The surface we are looking at belongs to Thioredoxin H-type 1-like from Nelumbo nucifera. It is built around a tyrosine-bearing loop, with a helix and neighboring strands supplying a mix of aromatic and charged side chains. An antibody Fv covers this patch.

Here is the target: MQFSLQMGHVNSCSSEKYWNQYVKGSQKPVLVYFYLSYSGRSEQFYTDVADLARKHPNVNFFKVDVELLKSIAKAYDVNGTACVLLMPNENKELVVRGKFSKMDKEELEKFLKSHL

And here is our starting design: VH: QVQLQQPGSELVRPGASVKLSCKASGYDITEYEMHWVKQRPGQGLEWIGNIEPEDGDTNYNEKFKRKATLTVDTSSNTAYMELSSLTSEDSAVYFCTVSIGMYWGQGTSVTVSS VL: DVVMTQTPLSLPVSLGDQASISCRSSQSIVNIFGDTMLHWYLQKPGQSPKLLIYKVSNRNSGVPDRFSGSGSGTDFTLKISRVEAEDLGVYFCSQSGRLPSTFGGGTKLEIK

Structure prediction before any mutation:
Amino acid sequence: MQFSLQMGHVNSCSSEKYWNQYVKGSQKPVLVYFYLSYSGRSEQFYTDVADLARKHPNVNFFKVDVELLKSIAKAYDVNGTACVLLMPNENKELVVRGKFSKMDKEELEKFLKSHL
Amino acid sequence: QVQLQQPGSELVRPGASVKLSCKASGYDITEYEMHWVKQRPGQGLEWIGNIEPEDGDTNYNEKFKRKATLTVDTSSNTAYMELSSLTSEDSAVYFCTVSIGMYWGQGTSVTVSS
Amino acid sequence: DVVMTQTPLSLPVSLGDQASISCRSSQSIVNIFGDTMLHWYLQKPGQSPKLLIYKVSNRNSGVPDRFSGSGSGTDFTLKISRVEAEDLGVYFCSQSGRLPSTFGGGTKLEIK
């Protein structure tokens, strides 16, 4: 089974290997949706994140289960549902441009657009 | 430590209504959805519905949609369920529980007495 | 509605035995994230249910490692490697992947 990066979709990141290859290897802005799989609030907001991914194919969207990839979530100081925007710096390394934890689609889109 | 406090018992007459409380402590009730579950003596568990405390959005099991009304008072950290038009079929223990059952109240035993 | 079928209804054991409880869903219980939302609870007499295992195989905090969950698709199993007196009671499975959430009928783990 092979995972591929799909534009306009929220790609599932389920391993550190995938993270290093596709998330950190991205040449485009990256939005990472950290979620709690048992949270109805996370499930509802995921629908909004997926919609934004369709509208912004110039951004690579990923989802990460906080409980599955605890070390990655901790590296970005994420304990629950949140989005982290990463962008390549001048050395082509992804760095954090901002974090967003409000469960509001319009505010998330404003946040995303303000950094693109 | 998280606790969900429910009254132990309620004795009510057929046709009346009762409002059951579930007071949360040790966490902010807005962090997780609250669910309500019915258990009749010697029987299994039935999901009644849930409520999102931040905006009051609800989902009901169709079986209970005309029976139960879920509300939350975020200022008192308390969830409520009102049961209407009570019959003997409503005699049961009613639990509140957080999300997928991470925490449970001790249950309120409702007895509908003719 | 998703029907959750538990077997057996009653499971008599001796202390130290292995116990195995089956739960089957009538349809997929995978949520929007792709997670299988199958959970296990223990209810002791006069008590509320307590979460043991969530999402098929994840032990809740404080649950001893003698409890394990497994399964895929629509077929799931809870195992207790060495039954202790504190494990006696009624076990329920549930699904939260489809509305309404539904529970299995329960399995009473009791001493022979």
């Amino acid at each position: 089974m092979q995972f591929s990066l799909q534009m306009g979709h929220v790609n599932s990141c389920s391993s550190e290997k995938y993270w290093n290859q596709y998330v950190k290897g991205s040449q485009k802005p990256v939005l990472v949706y950290f979620y709690l799989s048992y949270s109805g609030r996370s499930e509802q907001f995921y629908t909004d994140v997926a919609d934004l991914a369709r509208k912004h194919p110039n951004v690579n969207f990923f989802k990460v289960d906080v409980e599955l990839l605890k070390s990655i979530a901790k590296a970005y100081d994420v304990n629950g549902t949140a989005c982290v925007l990463l962008m390549p710096n001048e050395n082509k390394e992804l760095v954090v441009r901002g974090k967003f934890s409000k469960m509001d689609k319009e505010e998330l889109e404003k946040f995303l657009k303000s950094h693109l | 430590q998280v606790q969900l406090q429910q009254p132990g018992s309620e004795l009510v007459r057929p046709g009346a209504s009762v409002k059951l409380s579930c007071k949360a402590s040790g966490y902010d009730i807005t962090e997780y959805e609250m669910h309500w579950v019915k258990q009749r003596p010697g029987q299994g568990l039935e999901w009644i519905g849930n409520i999102e405390p931040e905006d009051g959005d609800t989902n009901y099991n169709e079986k209970f949609k005309r029976k139960a009304t879920l509300t939350v008072d975020t200022s008192s950290n308390t969830a409520y369920m009102e049961l209407s038009s009570l019959t003997s079929e409503d005699s049961a223990v009613y639990f509140c529980t957080v999300s997928i059952g991470m925490y449970w109240g001790q249950g309120t035993s409702v007895t509908v007495s003719s | 509605d998703v029907v959750m079928t538990q077997t057996p209804l009653s499971l008599p054991v001796s202390l130290g035995d292995q116990a195995s409880i089956s739960c089957r869903s009538s349809q997929s219980i995978v949520n929007i994230f792709g997670d299988t939302m199958l959970h296990w609870y223990l209810q002791k007499p006069g008590q509320s249910p307590k979460l043991l295992i969530y999402k098929v195989s994840n032990r809740n905090s404080g649950v001893p490692d003698r409890f394990s969950g497994s399964g895929s698709g629509t077929d799931f199993t809870l195992k207790i490697s060495r039954v202790e007196a504190e494990d006696l009671g009624v076990y329920f499975c549930s699904q939260s992947g489809r509305l309404p959430s539904t529970f299995g009928g329960g399995t009473k783990l009791e001493i022979k």

Every structure here is a model, so take each effect on binding as a prediction rather than a measurement. HC and LC mark the antibody's heavy and light chains, each numbered sequentially, and residues without a chain label belong to the target.

At the outset, HC Ile100, HC Met102 and LC Met37 rest against Tyr38, while HC Glu52 and HC Glu54 meet Arg41. LC Phe33 nestles between Tyr35 and the helix, and LC Lys55 pairs with Asp65.

## Candidate 1

We begin with HC Ile100Thr + LC Asn31Glu + LC Phe33Leu, in CDR-H3 and CDR-L1, and predicted affinity decreases sharply. The original residues lie against Tyr38, hydrogen-bond to the Ser37 backbone, and fill the space by Tyr35 and Tyr46, respectively. The mutant cannot be placed reliably, so its contacts are unknown. Shrinking two hydrophobic side chains while adding a charge could be costly, but we cannot apportion the blame.

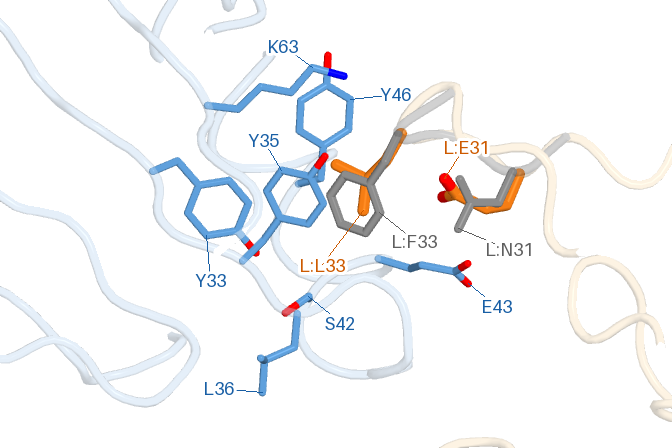
LC Phe33Leu and LC Asn31Glu, with old side chains gray, new ones orange, and target residues including Tyr35, Glu43 and Tyr46 blue. These views use one predicted model apiece and draw its polar contacts as dashes; the text follows the consensus of the predictions, so the two can differ.

## Candidate 2

LC Asn31Gln, alone in CDR-L1, gives a poorer predicted binder than the start. Glutamine keeps the amide and adds one methylene. Perhaps the hydrogen bond to the Ser37 backbone needs the shorter reach, although no dependable pose emerges to confirm that.

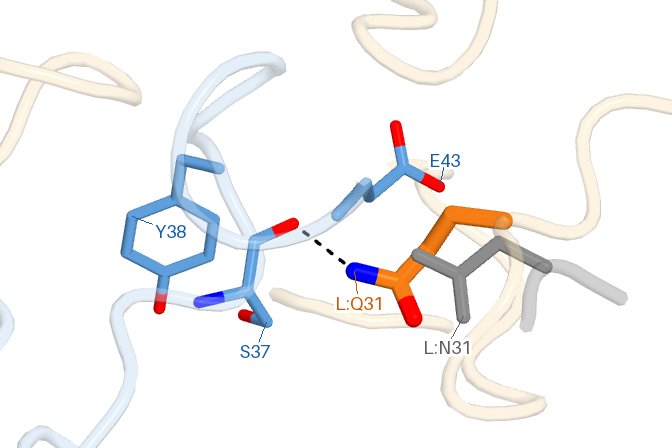
LC Asn31Gln beside the target's Ser37, Tyr38 and Glu43.

## Candidate 3

The combination HC Asp55Asn + LC Asn31Glu + LC Tyr54His is strongly disfavored by the calculation. HC Asp55, in CDR-H2, only grazes Arg41, and the framework residue LC Tyr54 hardly reaches Glu67. That leaves the hydrogen-bonding LC Asn31 as a natural suspect, but with three mutations and an uncertain pose, this is only a suspicion. We keep the starting design.

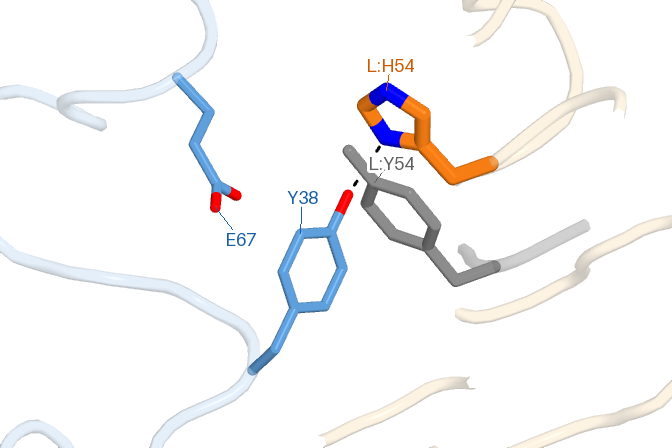
LC Tyr54His with the target's Tyr38 and Glu67.

## Candidate 4

Now take HC Ile29Arg + HC Asp57Glu + HC Ser99Thr, one mutation in each heavy-chain CDR. Predicted affinity increases greatly. Where isoleucine made no lasting contact, the long arginine lies against Leu36 and hydrogen-bonds to the Asn79 backbone. Threonine, with its extra methyl, settles onto Tyr38, which serine merely brushed. HC position 57 has no consistent contact either way.

Nearby, HC Glu31 picks up Leu36 and hydrogen bonds to Thr81, while LC Ile32 loses its backbone bond to Glu43. The broader heavy-chain footprint plausibly explains the gain, though no single mutation can claim it. All three enter the working design.

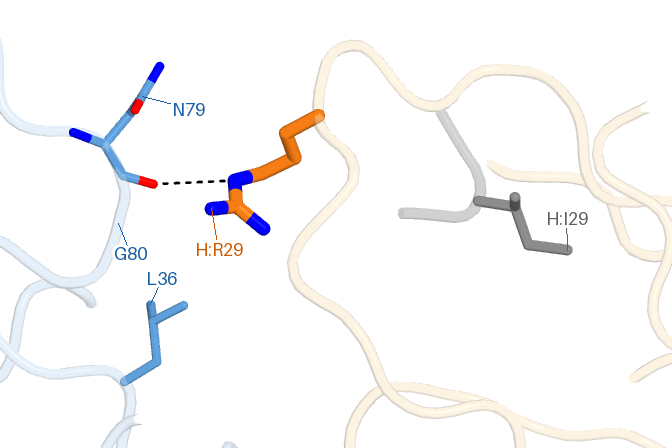
HC Ile29Arg near the target's Leu36, Asn79 and Gly80, with the old binder laid onto the new pose.

## Candidate 5

With HC Met102Glu, in CDR-H3, predicted affinity decreases. In the working design, this methionine no longer holds a steady contact. Glutamate puts a negative charge close to Glu67, and repulsion is the likely cost. We keep methionine.

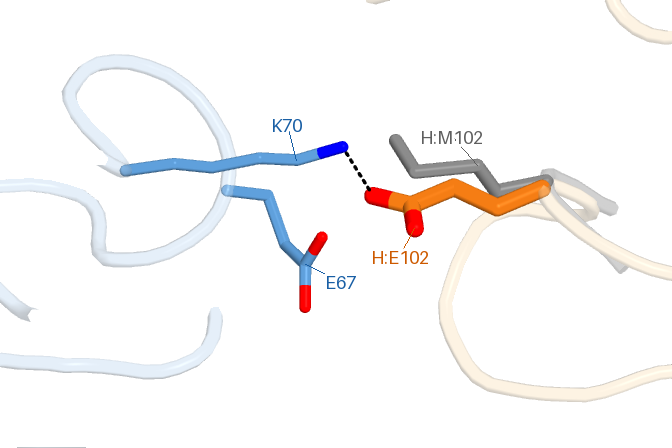
HC Met102Glu near the target's Glu67 and Lys70, with the old binder superimposed on the new pose.

## Candidate 6

Next comes HC Ile100Phe + LC Asn31His + LC Asp35Trp, a much poorer predicted binder. In CDR-H3, phenylalanine still touches Tyr38. In CDR-L1, LC Asn31 by now hydrogen-bonds to Glu43, and histidine replaces that bond with simple packing. Tryptophan removes an acid near Asp65, hydrogen-bonds to Tyr35 and leans on Tyr35 and Leu68.

Much of that sounds attractive, so the contacts do not readily explain so large a drop. The lost hydrogen bond or the bulk of three new aromatic side chains may contribute. None is retained.

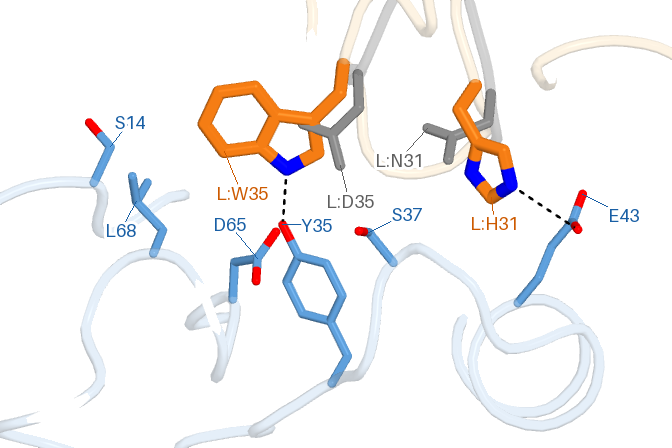
LC Asp35Trp and LC Asn31His among the target's Tyr35, Glu43, Asp65 and Leu68.

## Candidate 7

What about HC Arg29Asn, in CDR-H1? The calculation disfavors it. Arginine spans Leu36 and the Asn79 backbone, whereas the shorter asparagine scarcely reaches Asn79. This suggests that arginine's reach contributes in its own right, and it stays.

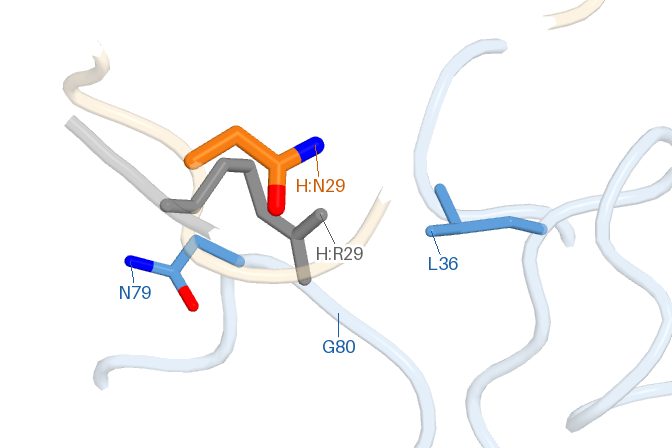
HC Arg29Asn alongside the target's Leu36, Asn79 and Gly80.

## Candidate 8

Back in CDR-L1, we try LC Phe33Asn, and predicted affinity decreases steeply. Phenylalanine touches Tyr35, Ser37, Ser42, Glu43, Tyr46 and Lys63. Asparagine hydrogen-bonds to Glu43 and Lys63 but keeps only Tyr46 as a packing partner, and neighboring LC Ile32 loses its hold on Glu43 and Tyr46.

The heavy chain gains contacts with Tyr38, Ser39 and Arg41, and the like-charge approach to Asp65 disappears. Apparently none of this compensates for the missing hydrophobic ring, so phenylalanine remains.

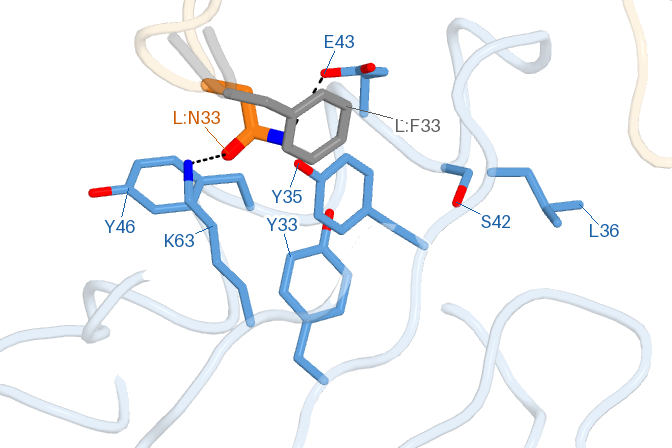
LC Phe33Asn amid the target's Tyr35, Ser42, Glu43, Tyr46 and Lys63.

## Candidate 9

HC Asp55Lys + LC Asn31Pro + LC Tyr54Phe makes a far poorer predicted binder. In the working design, HC Asp55 forms a salt bridge with Arg41, and lysine reverses that charge. Proline cannot reproduce the amide's hydrogen bonding to Glu43 and may distort CDR-L1. Phenylalanine removes a hydroxyl from a framework residue that only skims Tyr38. Without a trustworthy pose, the cause remains conjecture, and we set all three aside.

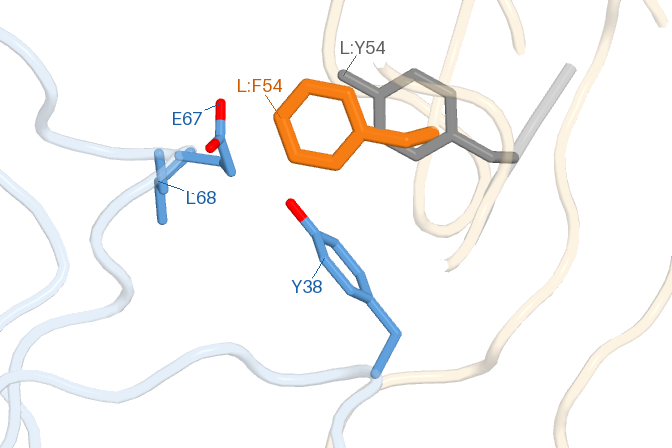
LC Tyr54Phe with the target's Tyr38, Glu67 and Leu68.

## Candidate 10

HC Thr30Asp, in CDR-H1, is favored by the calculation. Threonine had no stable contact, but aspartate sits against Asn79, and their backbones share a hydrogen bond. Meanwhile HC Arg29 gives up its own bond to that backbone. Because the new bond uses main-chain atoms, the benefit may come from how the loop sits rather than from the charge. We carry this mutation forward.

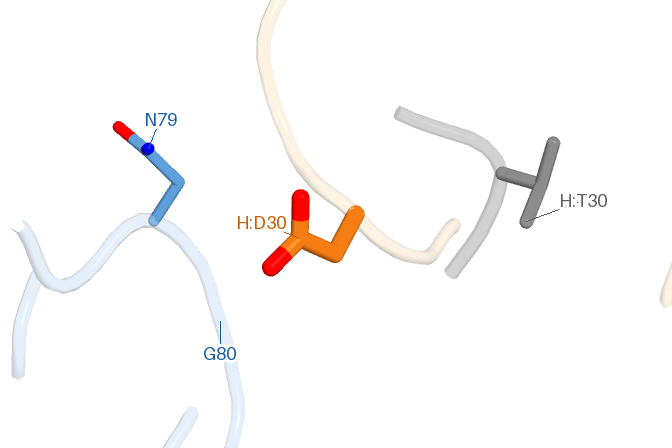
HC Thr30Asp by the target's Asn79 and Gly80, with the old binder overlaid on the new pose.

## Candidate 11

One residue along, we make HC Glu31Tyr, and predicted affinity decreases. Glutamate touches Leu36 and hydrogen-bonds to Ser39 and Thr81. Tyrosine lies against Leu36, Ser39 and Arg41 but makes neither bond. HC Asp30 also loses Asn79, although HC Arg29 regains its bond there. These target hydroxyls seem to prefer a carboxylate to a ring, so glutamate stays.

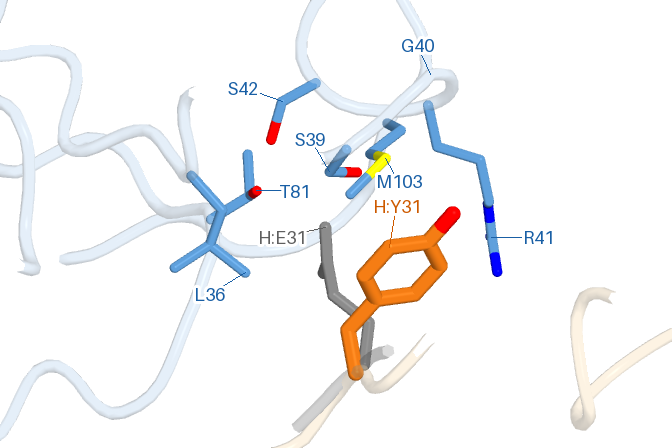
HC Glu31Tyr among the target's Leu36, Ser39, Arg41 and Thr81.

## Candidate 12

In CDR-H3, HC Ile100Leu yields a better predicted binder. Both isomers rest on Tyr38, so that contact alone does not explain the difference. Elsewhere, HC Tyr27 gains a hydrogen bond to Tyr38, while HC Met102 loses a contact it had acquired with Glu67. Moving the side chain's branch point may let the loops settle more comfortably around the ring. Leucine joins the working design.

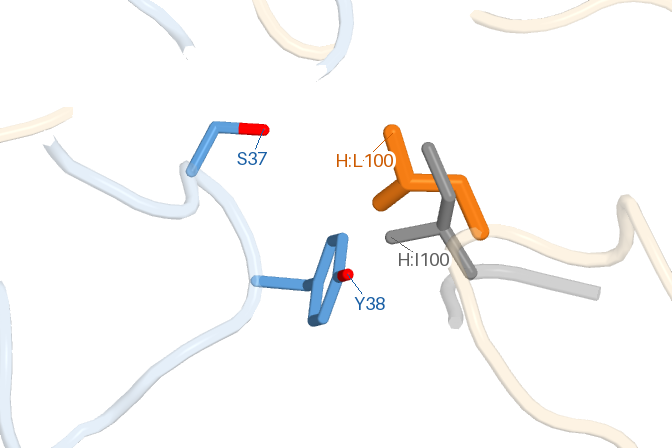
HC Ile100Leu beside the target's Ser37 and Tyr38.

## Candidate 13

At the same position, HC Leu100Met leaves predicted affinity essentially unchanged. Methionine also lies against Tyr38, suggesting that a flexible nonpolar side chain of similar size serves equally well. We stay with leucine.

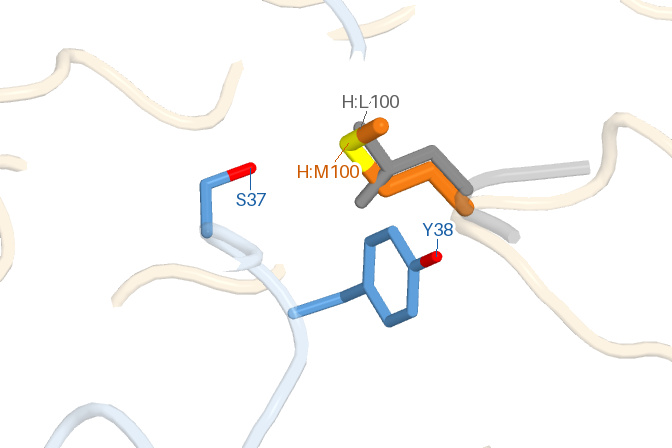
HC Leu100Met beside the target's Ser37 and Tyr38.

## Candidate 14

HC Tyr27Ile, in CDR-H1, is heavily disfavored by the calculation. Tyrosine's hydrogen bond to Tyr38 disappears, and isoleucine finds no steady partner. HC Arg29 also loses its contact with Asn79 and a salt bridge it now makes with Glu67, and HC Asp30 loses its backbone bond to Asn79. HC Glu52 gains packing against Arg41, evidently too little to compensate. The tyrosine probably helps position the whole loop, and we keep it.

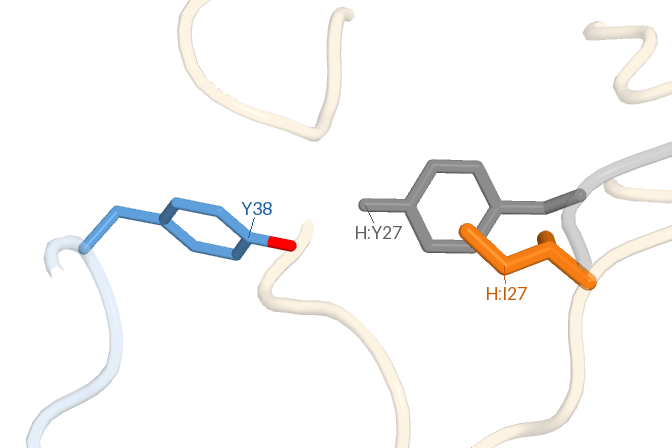
HC Tyr27Ile with the target's Tyr38.

## What this surface asks for

The best design overall is candidate 12, carrying HC Ile29Arg + HC Thr30Asp + HC Asp57Glu + HC Ser99Thr + HC Ile100Leu. It is a far better predicted binder than the start, with a confidently modeled interface.

Here is its sequence: VH: QVQLQQPGSELVRPGASVKLSCKASGYDRDEYEMHWVKQRPGQGLEWIGNIEPEDGETNYNEKFKRKATLTVDTSSNTAYMELSSLTSEDSAVYFCTVTLGMYWGQGTSVTVSS VL: DVVMTQTPLSLPVSLGDQASISCRSSQSIVNIFGDTMLHWYLQKPGQSPKLLIYKVSNRNSGVPDRFSGSGSGTDFTLKISRVEAEDLGVYFCSQSGRLPSTFGGGTKLEIK

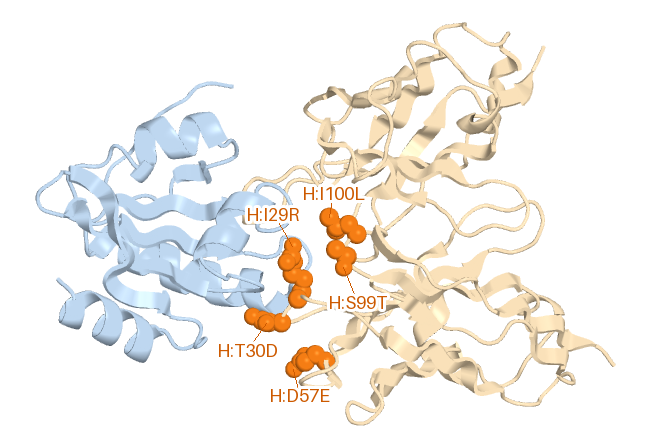
The whole final complex, with the target pale blue, the binder pale orange, and side chains that differ from the start as orange spheres.

So what do the predictions favor? First, well-fitted packing around the target's tyrosines. Tyr38 is best served by leucine or methionine at HC position 100 and a hydrogen-bonding tyrosine at HC position 27. HC Thr99 touches it too, though that mutation is never tested alone. Near Tyr35 and Tyr46, the calculation favors the ring of LC Phe33.

Second, they favor a polar CDR-H1: a long arginine at HC position 29 reaching Glu67 and Asn79, aspartate at HC position 30 against Asn79, and glutamate at HC position 31 for Ser39, Thr81 and Arg41. Salt bridges from HC Glu52 and HC Glu54 to Arg41, and from LC Lys55 to Asp65, complete the modeled interface, although no candidate probes them.

Finally, the predictions argue against an acid at HC position 102, near Glu67, and against replacing LC Asn31, since every candidate that does so fares worse, though only glutamine is tried alone. They also discourage swapping one kind of contact for another: keep the hydrophobic packing at LC Phe33, and keep the hydrogen bonds at HC Tyr27 and HC Glu31.